# Nanobody mutations against a Halorubrum Cdc6-like protein

The target is cell division control protein 6-like protein from Halorubrum.

Target sequence: MIDDHIERLRTLVQRGRLQNKIRDQTEHAQYILEAIATLAKEGELPARSKEIQTVYETVADAHGASPLTTLKSVQDRLSDLHMLGFLIRHEQNQGRSGGQYYEYELDLDPNIVVQTRKKIAEQTR

Starting nanobody, numbered sequentially along its chain: QLQLVESGGGLVQAGGSMRLSCAASRNIFSLQMGWHRQAPGKQRELVAKIVIDVTAYADSVKGRFTISRDNTKNTVYLQMNSLKVEDTAVYYCAAYDGPTDQDYWGQGTQVTVSS

Predicted structure:
Amino acid sequence: MIDDHIERLRTLVQRGRLQNKIRDQTEHAQYILEAIATLAKEGELPARSKEIQTVYETVADAHGASPLTTLKSVQDRLSDLHMLGFLIRHEQNQGRSGGQYYEYELDLDPNIVVQTRKKIAEQTR
Amino acid sequence: QLQLVESGGGLVQAGGSMRLSCAASRNIFSLQMGWHRQAPGKQRELVAKIVIDVTAYADSVKGRFTISRDNTKNTVYLQMNSLKVEDTAVYYCAAYDGPTDQDYWGQGTQVTVSS
Repeated sequence: MIDDHIERLRTLVQRGRLQNKIRDQTEHAQYILEAIATLAKEGELPARSKEIQTVYETVADAHGASPLTTLKSVQDRLSDLHMLGFLIRHEQNQGRSGGQYYEYELDLDPNIVVQTRKKIAEQTR
Repeated sequence: QLQLVESGGGLVQAGGSMRLSCAASRNIFSLQMGWHRQAPGKQRELVAKIVIDVTAYADSVKGRFTISRDNTKNTVYLQMNSLKVEDTAVYYCAAYDGPTDQDYWGQGTQVTVSS
């Protein structure tokens, strides 16, 4: 069907735009995206900043980088990624005691993130 | 609340291989699992860690050691190949639960690499 061909072309163009958008992010923002994509593929989203931080630190270490040292630094990157359209942010409450926190979901195919990161890592070797 | 028991240590010749196991008393899927080691007179150092399917290694063991896990057995492994005398240490299994900021440690297993 001609309509199926048009949709396939639209998907390929959108994929390329997302890959370039990921490449434009800083190194540590990309590691945070990789961590979130890892969580997404295992069905562990939505996730809190502390859960993301734990995975992110291992991702950064795996790439030979020193992770950002504070939760606030990770939270700032998460806020930036949300504003840029990579993440969905949910405001949550801790029951009747009223504490507030954010949870995050990935707003793109996690395979695009993982594949893009693999290509970038191969290029910088 | 979480118990970790290491096994598989012992004496091995340089150039040899050995596999350590760490049995957990319950499910470890969501935890960051790791191996640390402490040689006599030295500080304990991270050797390898795993969270979900992401692994990281100390530079001194990259390419020689492999961390893995079997979630159905609640067990983490450290495959050590091309062993060197400087790998001689007590090896500890560790677990970290990020949300609760809780660390858990095993009692350690001795690995001795002879020349």

All structures and binding effects described here are computed predictions, not measurements.

## The three CDR loops

Q: My colleague thinks a candidate with T55H and G98H binds more poorly than the template (the best design so far, here the starting nanobody). Is that true?

A: Yes, the prediction agrees. Binder T55 in CDR2 grazes target T58 and A62, and binder G98 in CDR3 grazes target K50 and T54. With both histidines, the nanobody cannot be placed reliably. Their bulk may be responsible, but neither is tested alone.

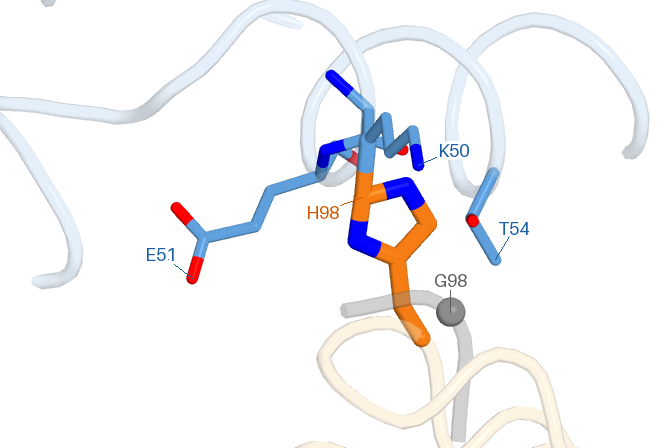
G98H near target K50, E51 and T54, with the old residue in gray, the new one in orange and the target's residues in blue. Here and below, any dashes link polar atoms that lie close in one sampled model; some don't hold up in repeat predictions, and the text doesn't count them.

Q: What is your verdict on F29P: a help, a hindrance or neither?

A: A predicted help. In CDR1, F29 rests against target E42 and E44, whereas proline keeps only E44. A close approach between binder D53 and target E42, both negative, also disappears. Proline may reshape the loop and ease that repulsion. F29P is carried forward.

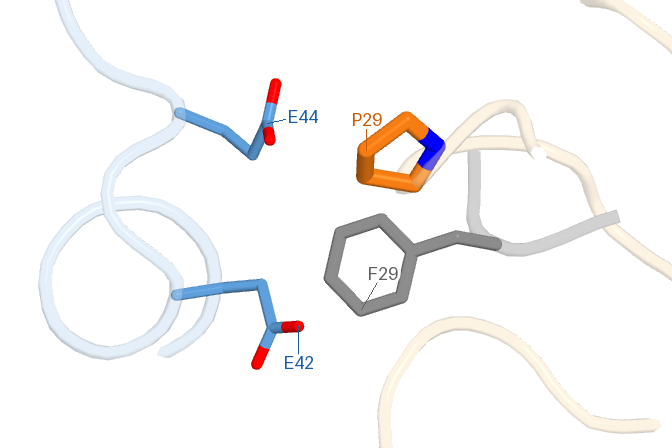
F29P beside target E42 and E44.

Q: Does a candidate with Q32L and I52L retain less affinity than the template?

A: No, it is predicted to have more. Binder position 32 gives up a hydrogen bond to target T58 but stays against target T54. Binder L52 keeps isoleucine's contacts with target T38, L39 and E42 and also reaches V55. Better nonpolar packing plausibly outweighs the lost bond, though the credit cannot be divided. Both mutations enter the template.

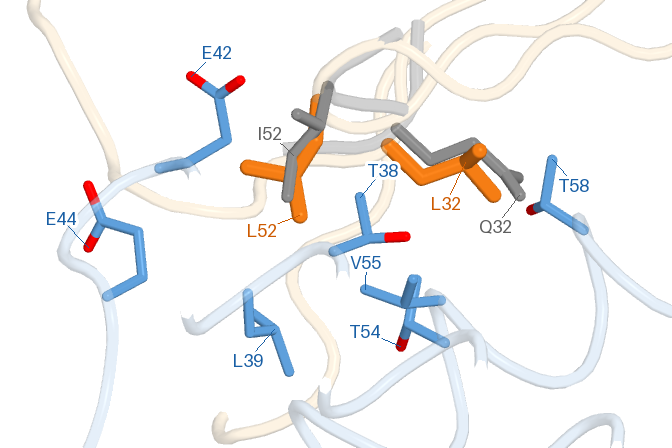
Q32L and I52L among target T38, L39, E42, T54, V55 and T58.

Q: How would you rate K49L: helps, hurts or neutral?

A: It hurts predicted binding badly. Binder K49 in CDR2 lies against target T58 and D61 and forms a salt bridge with D61. Leucine has no charge to pair with that aspartate, which probably explains why no dependable binding pose emerges.

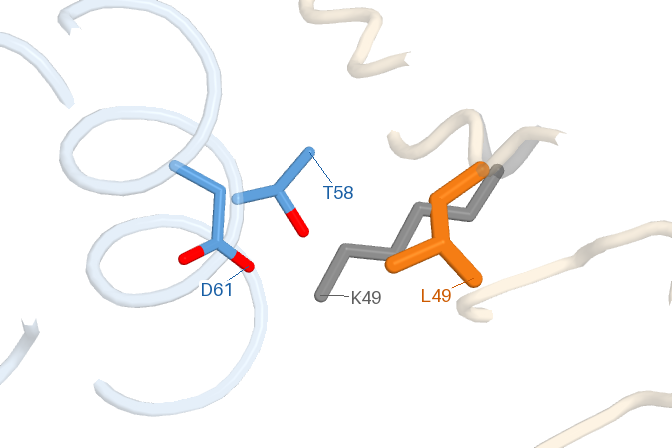
K49L laid onto the template's pose, near target T58 and D61.

Q: If a P29Y candidate were built, would it beat the template?

A: Probably not; it is expected to fall short. Binder P29 touches target E44, while tyrosine finds no lasting partner. Proline outranks both phenylalanine and tyrosine, suggesting that a compact, rigid residue suits this loop better than an aromatic ring.

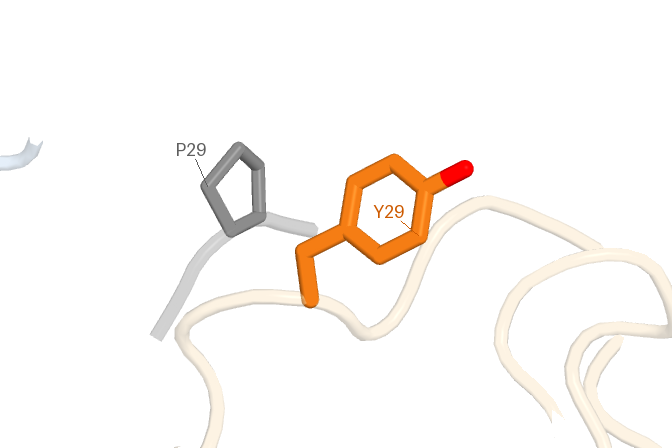
P29Y, with the template binder laid onto the candidate's pose.

Q: If we swap in L32Y and V54W, does the nanobody hold the target any differently?

A: Yes, its modelled hold is far weaker. Binder L32 sits on target T54, and binder V54 on target T58 and V59. With two large aromatics, the pose becomes uncertain. Either ring, or both, may crowd the target helix.

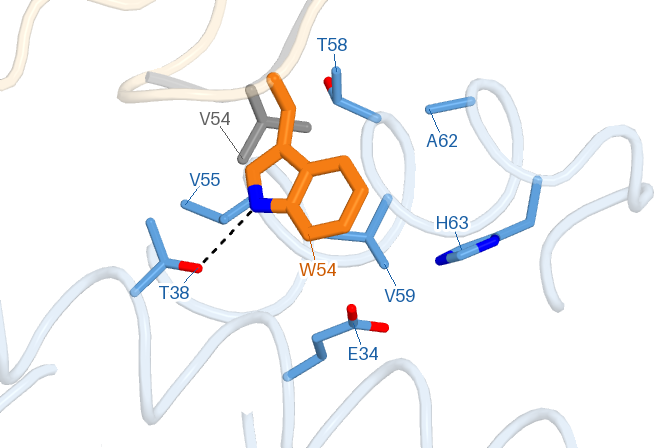
V54W near target T38, V55, T58, V59 and A62.

## The target helix from K50 to A62

Q: My colleague expects K49L with P99N to bind more poorly than the template. Do you agree?

A: Yes, and the predicted loss is large. Binder K49's salt bridge to target D61 is again removed, binder P99 on target E51 is replaced, and no trustworthy pose remains. K49L is very costly alone, so this says little about P99N.

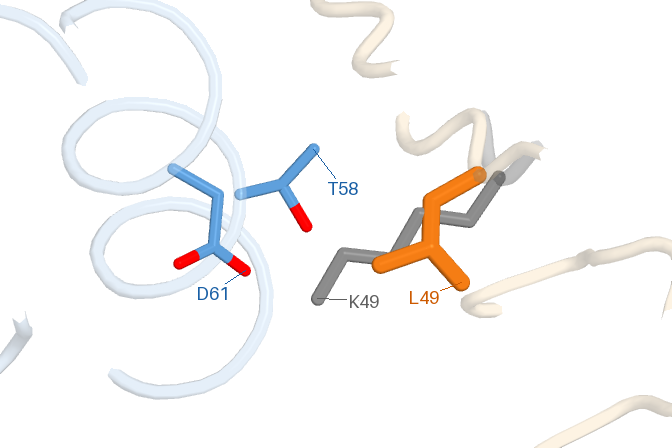
K49L from this candidate, overlaid on the template's pose beside target T58 and D61.

Q: Is K49N a help, a hindrance or neither?

A: A major hindrance, by prediction. Asparagine is polar, but short and uncharged, so it cannot reproduce lysine's salt bridge to target D61, and the complex is poorly defined. Since a nonpolar and a polar replacement both do badly, lysine's charge and reach appear to matter.

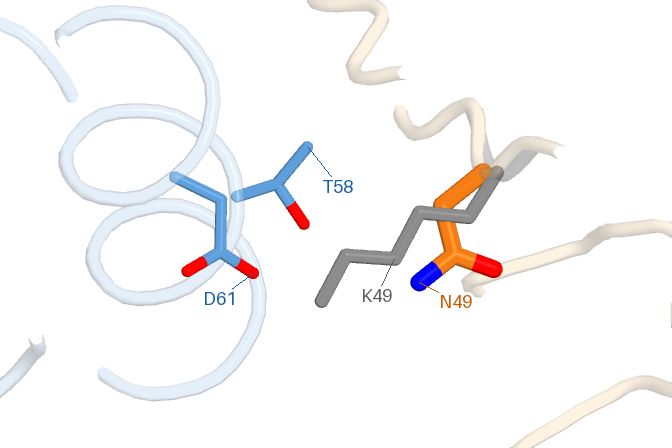
K49N beside target T58 and D61.

Q: Does a candidate with L32Y and L52I keep less affinity than the template?

A: Yes, much less is predicted. Binder L32 meets target T54, and binder L52 spans target T38, L39, E42 and V55; after mutation, the placement is too uncertain to assign contacts. The starting design accommodates I52, so tyrosine is the likelier cause, although it is not isolated.

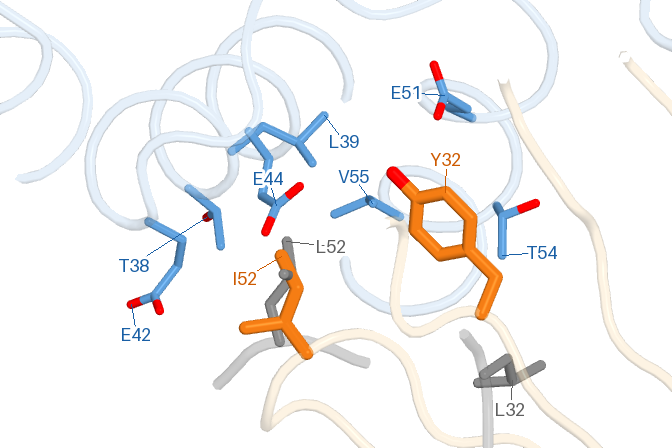
L32Y and L52I among target T38, L39, E42, E51, T54 and V55.

Q: Rate S30G with Y96D: helps, hurts or neutral?

A: It hurts in the prediction. Binder S30 brushes target L39, E44 and E51, and binder Y96 brushes target T54. Neither replacement keeps a consistent contact. Glycine may loosen CDR1, and aspartate may suit this largely acidic surface poorly, but the effects cannot be separated.

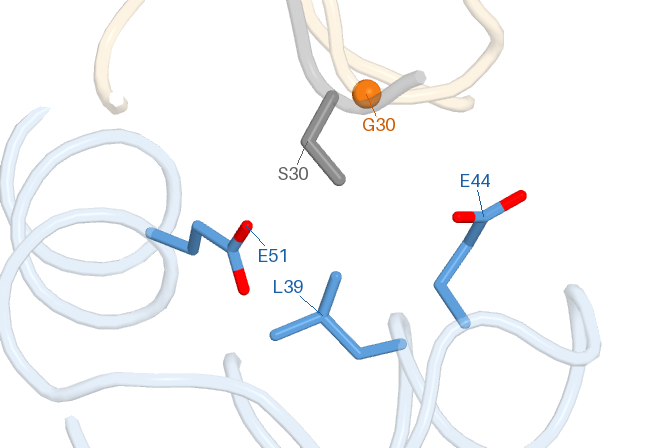
S30G near target L39, E44 and E51.

Q: Would a V54N candidate, once built, outperform the template?

A: Probably not; it is predicted to fall far short. Binder V54 nestles against target T58 and V59, and with asparagine no convincing pose is found. A polar amide likely pays for shedding water at a spot better suited to a small nonpolar group.

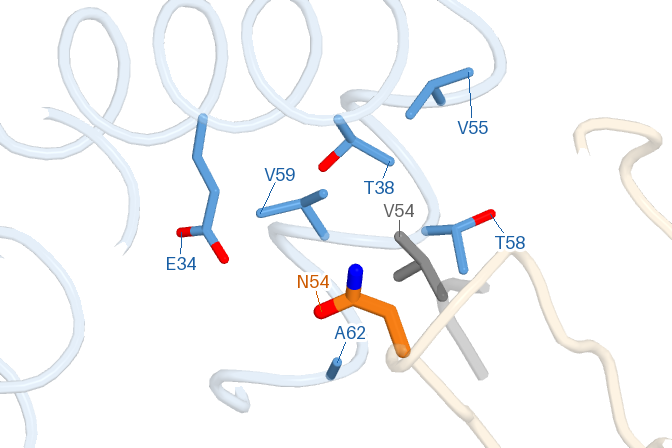
V54N near target T38, V55, T58, V59 and A62.

Q: With G98P and P99K swapped in, does the nanobody's grip change?

A: Yes, it is predicted to hold on better. Binder G98 only skims target K50 and T54, whereas P98 presses against K50, E51 and T54. Binder K99 keeps proline's contact with target E51. The new proline may fill space and stiffen CDR3, while lysine brings a complementary charge near that glutamate. Their shares are unknown, and both join the template.

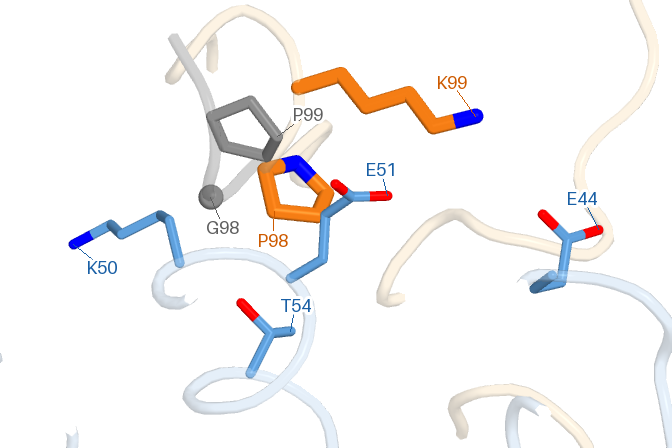
G98P and P99K near target E44, K50, E51 and T54.

## The surface across both target helices

Q: My colleague suspects that L32Y with L52F binds more weakly than the template. Is that so?

A: Yes, far more weakly, as computed. Binder Y32 keeps target T54, adds V55 and hydrogen-bonds to the backbone of E51. Binder F52 adds target E44 to leucine's contacts. However, binder P98 loses target K50 and T54, and binder K99 loses target E51. The larger rings seem to gain local contacts by displacing CDR3.

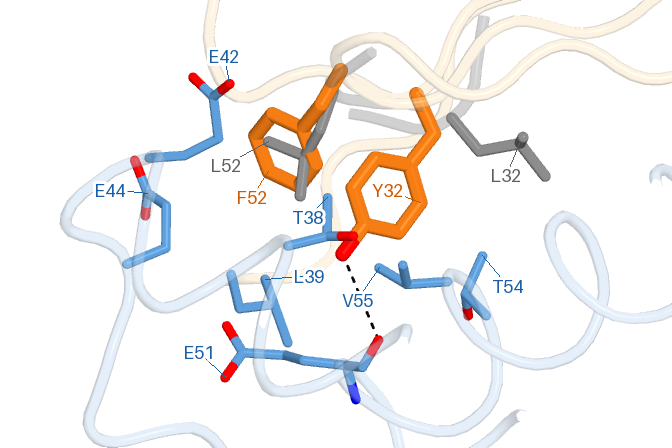
L32Y and L52F among target T38, L39, E42, E44, E51, T54 and V55.

Q: Could you judge A56H with Y96F: a help, a hindrance or neither?

A: A predicted hindrance. Binder H56 keeps alanine's contact with target D61 and adds a hydrogen bond to its backbone. Binder F96 settles on target K50, which tyrosine only grazes. Elsewhere, binder P29 regains target E44, and binder K99 and D101 form salt bridges with target E51 and K50, respectively. Binder K49, though, loses its packing against target D61. That loss may matter, but the contacts do not clearly explain the result.

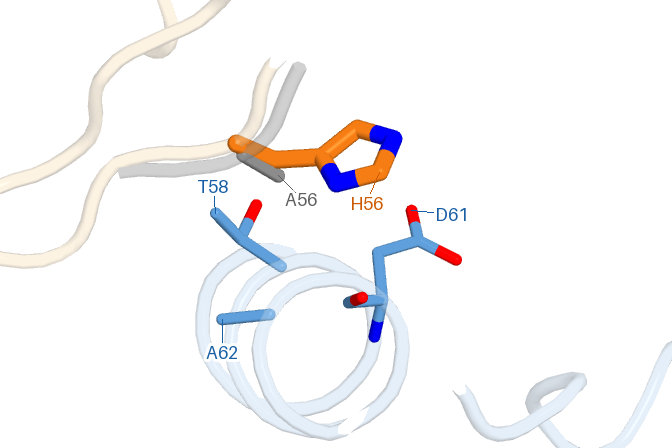
A56H near target T58, D61 and A62.

Q: Does a candidate with V51I and D53L retain less affinity than the template?

A: No, predicted affinity is about the same. Binder I51 adds target T54 to valine's contacts with V55 and T58. Binder D53 is again close to target E42 in this template, and leucine replaces that repulsion with packing. Binder Y96 also settles on target T54. These apparent gains bring no clear benefit, so the template stays.

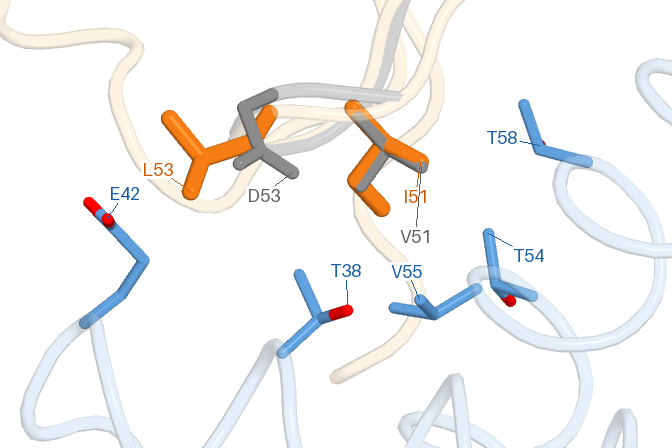
V51I and D53L near target T38, E42, T54, V55 and T58.

## Around target K50 and T54

Q: How do L32I and T55I rate together: helpful, harmful or neutral?

A: Very harmful to predicted binding. Binder position 32 still lies on target T54, and binder position 55 still makes only light contact with target T58 and A62. The contacts leave this large drop unexplained.

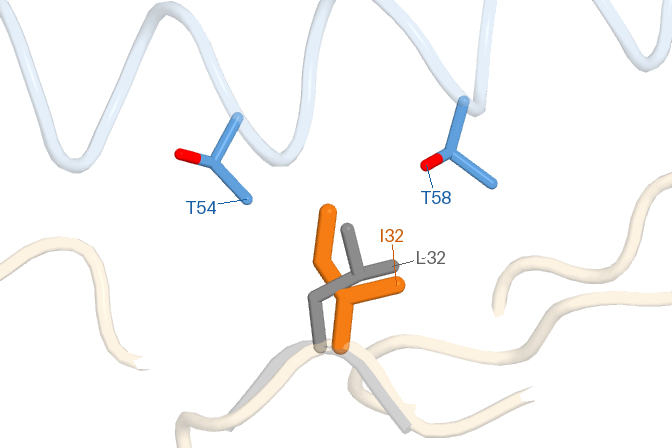
L32I beside target T54 and T58.

Q: Assuming a candidate with M33I and P98G were made, would it beat the template?

A: Probably not; weaker binding is expected. Binder position 33 has no persistent target contact either way. Binder G98 merely brushes target K50 and E51, giving up proline's firm contact with both and with T54. Binder Y96 gains packing on target T54, and binder D101 a salt bridge to target K50, without making up the difference. This fits a useful role for P98, though M33I could also contribute.

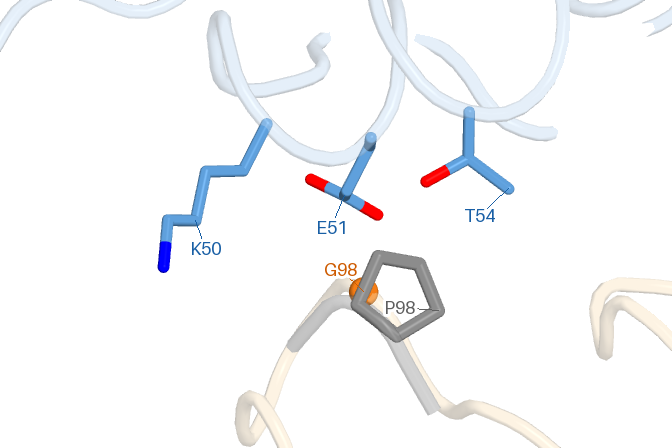
P98G near target K50, E51 and T54.

Q: If we introduce L32K and Y96F, does the nanobody hold on any differently?

A: Yes, its predicted hold weakens. Binder K32 rests on target T54 as leucine does, while binder F96 trades light contact with target K50 and T54 for firmer contact with K50. Partly burying lysine's charge may be costly, but Y96F appears in another weaker candidate too, so the cause remains open.

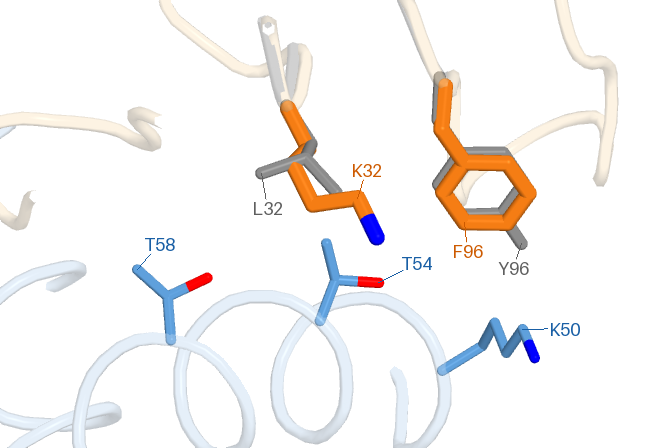
L32K and Y96F near target K50, T54 and T58.

## The whole interface

The best design carries F29P, Q32L, I52L, G98P and P99K. It is predicted to bind far better than the start, with a confidently modelled interface.

Final sequence: QLQLVESGGGLVQAGGSMRLSCAASRNIPSLLMGWHRQAPGKQRELVAKIVLDVTAYADSVKGRFTISRDNTKNTVYLQMNSLKVEDTAVYYCAAYDPKTDQDYWGQGTQVTVSS

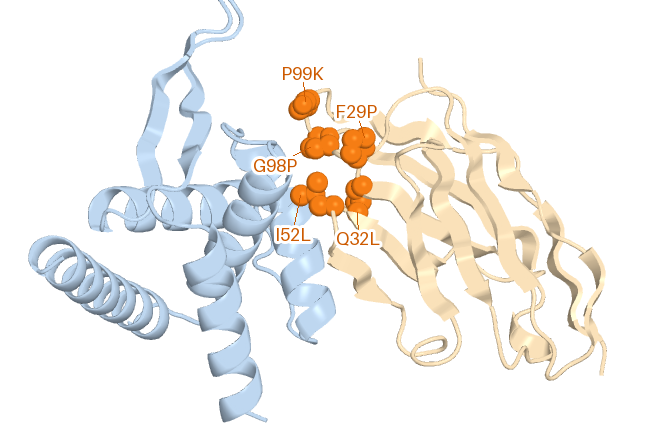
The final complex, with the target in pale blue, the nanobody in pale orange and the side chains that differ from the start as orange spheres.

The predictions favor a binder that combines a salt bridge with modestly sized nonpolar groups on the target's helices. Single mutations give the clearest support to lysine at binder position 49, paired with target D61; valine at 54, on target T58 and V59; and proline over an aromatic at 29, perhaps for loop shape, since it is not among the final contacts.

Paired mutations favor leucines at binder positions 32 and 52, the first on target T54 and the second across target T38, L39, E42 and V55. They also favor binder P98 and K99 around target E51. Binder V51 and A56 complete the packing, and V51I with D53L is tolerated.

The predictions argue against removing the charge at binder position 49 or placing a polar amide at 54 and, less directly, against large aromatics at 32, 52 and 54. Extra contacts alone do not ensure better predicted binding, particularly when existing ones are lost elsewhere.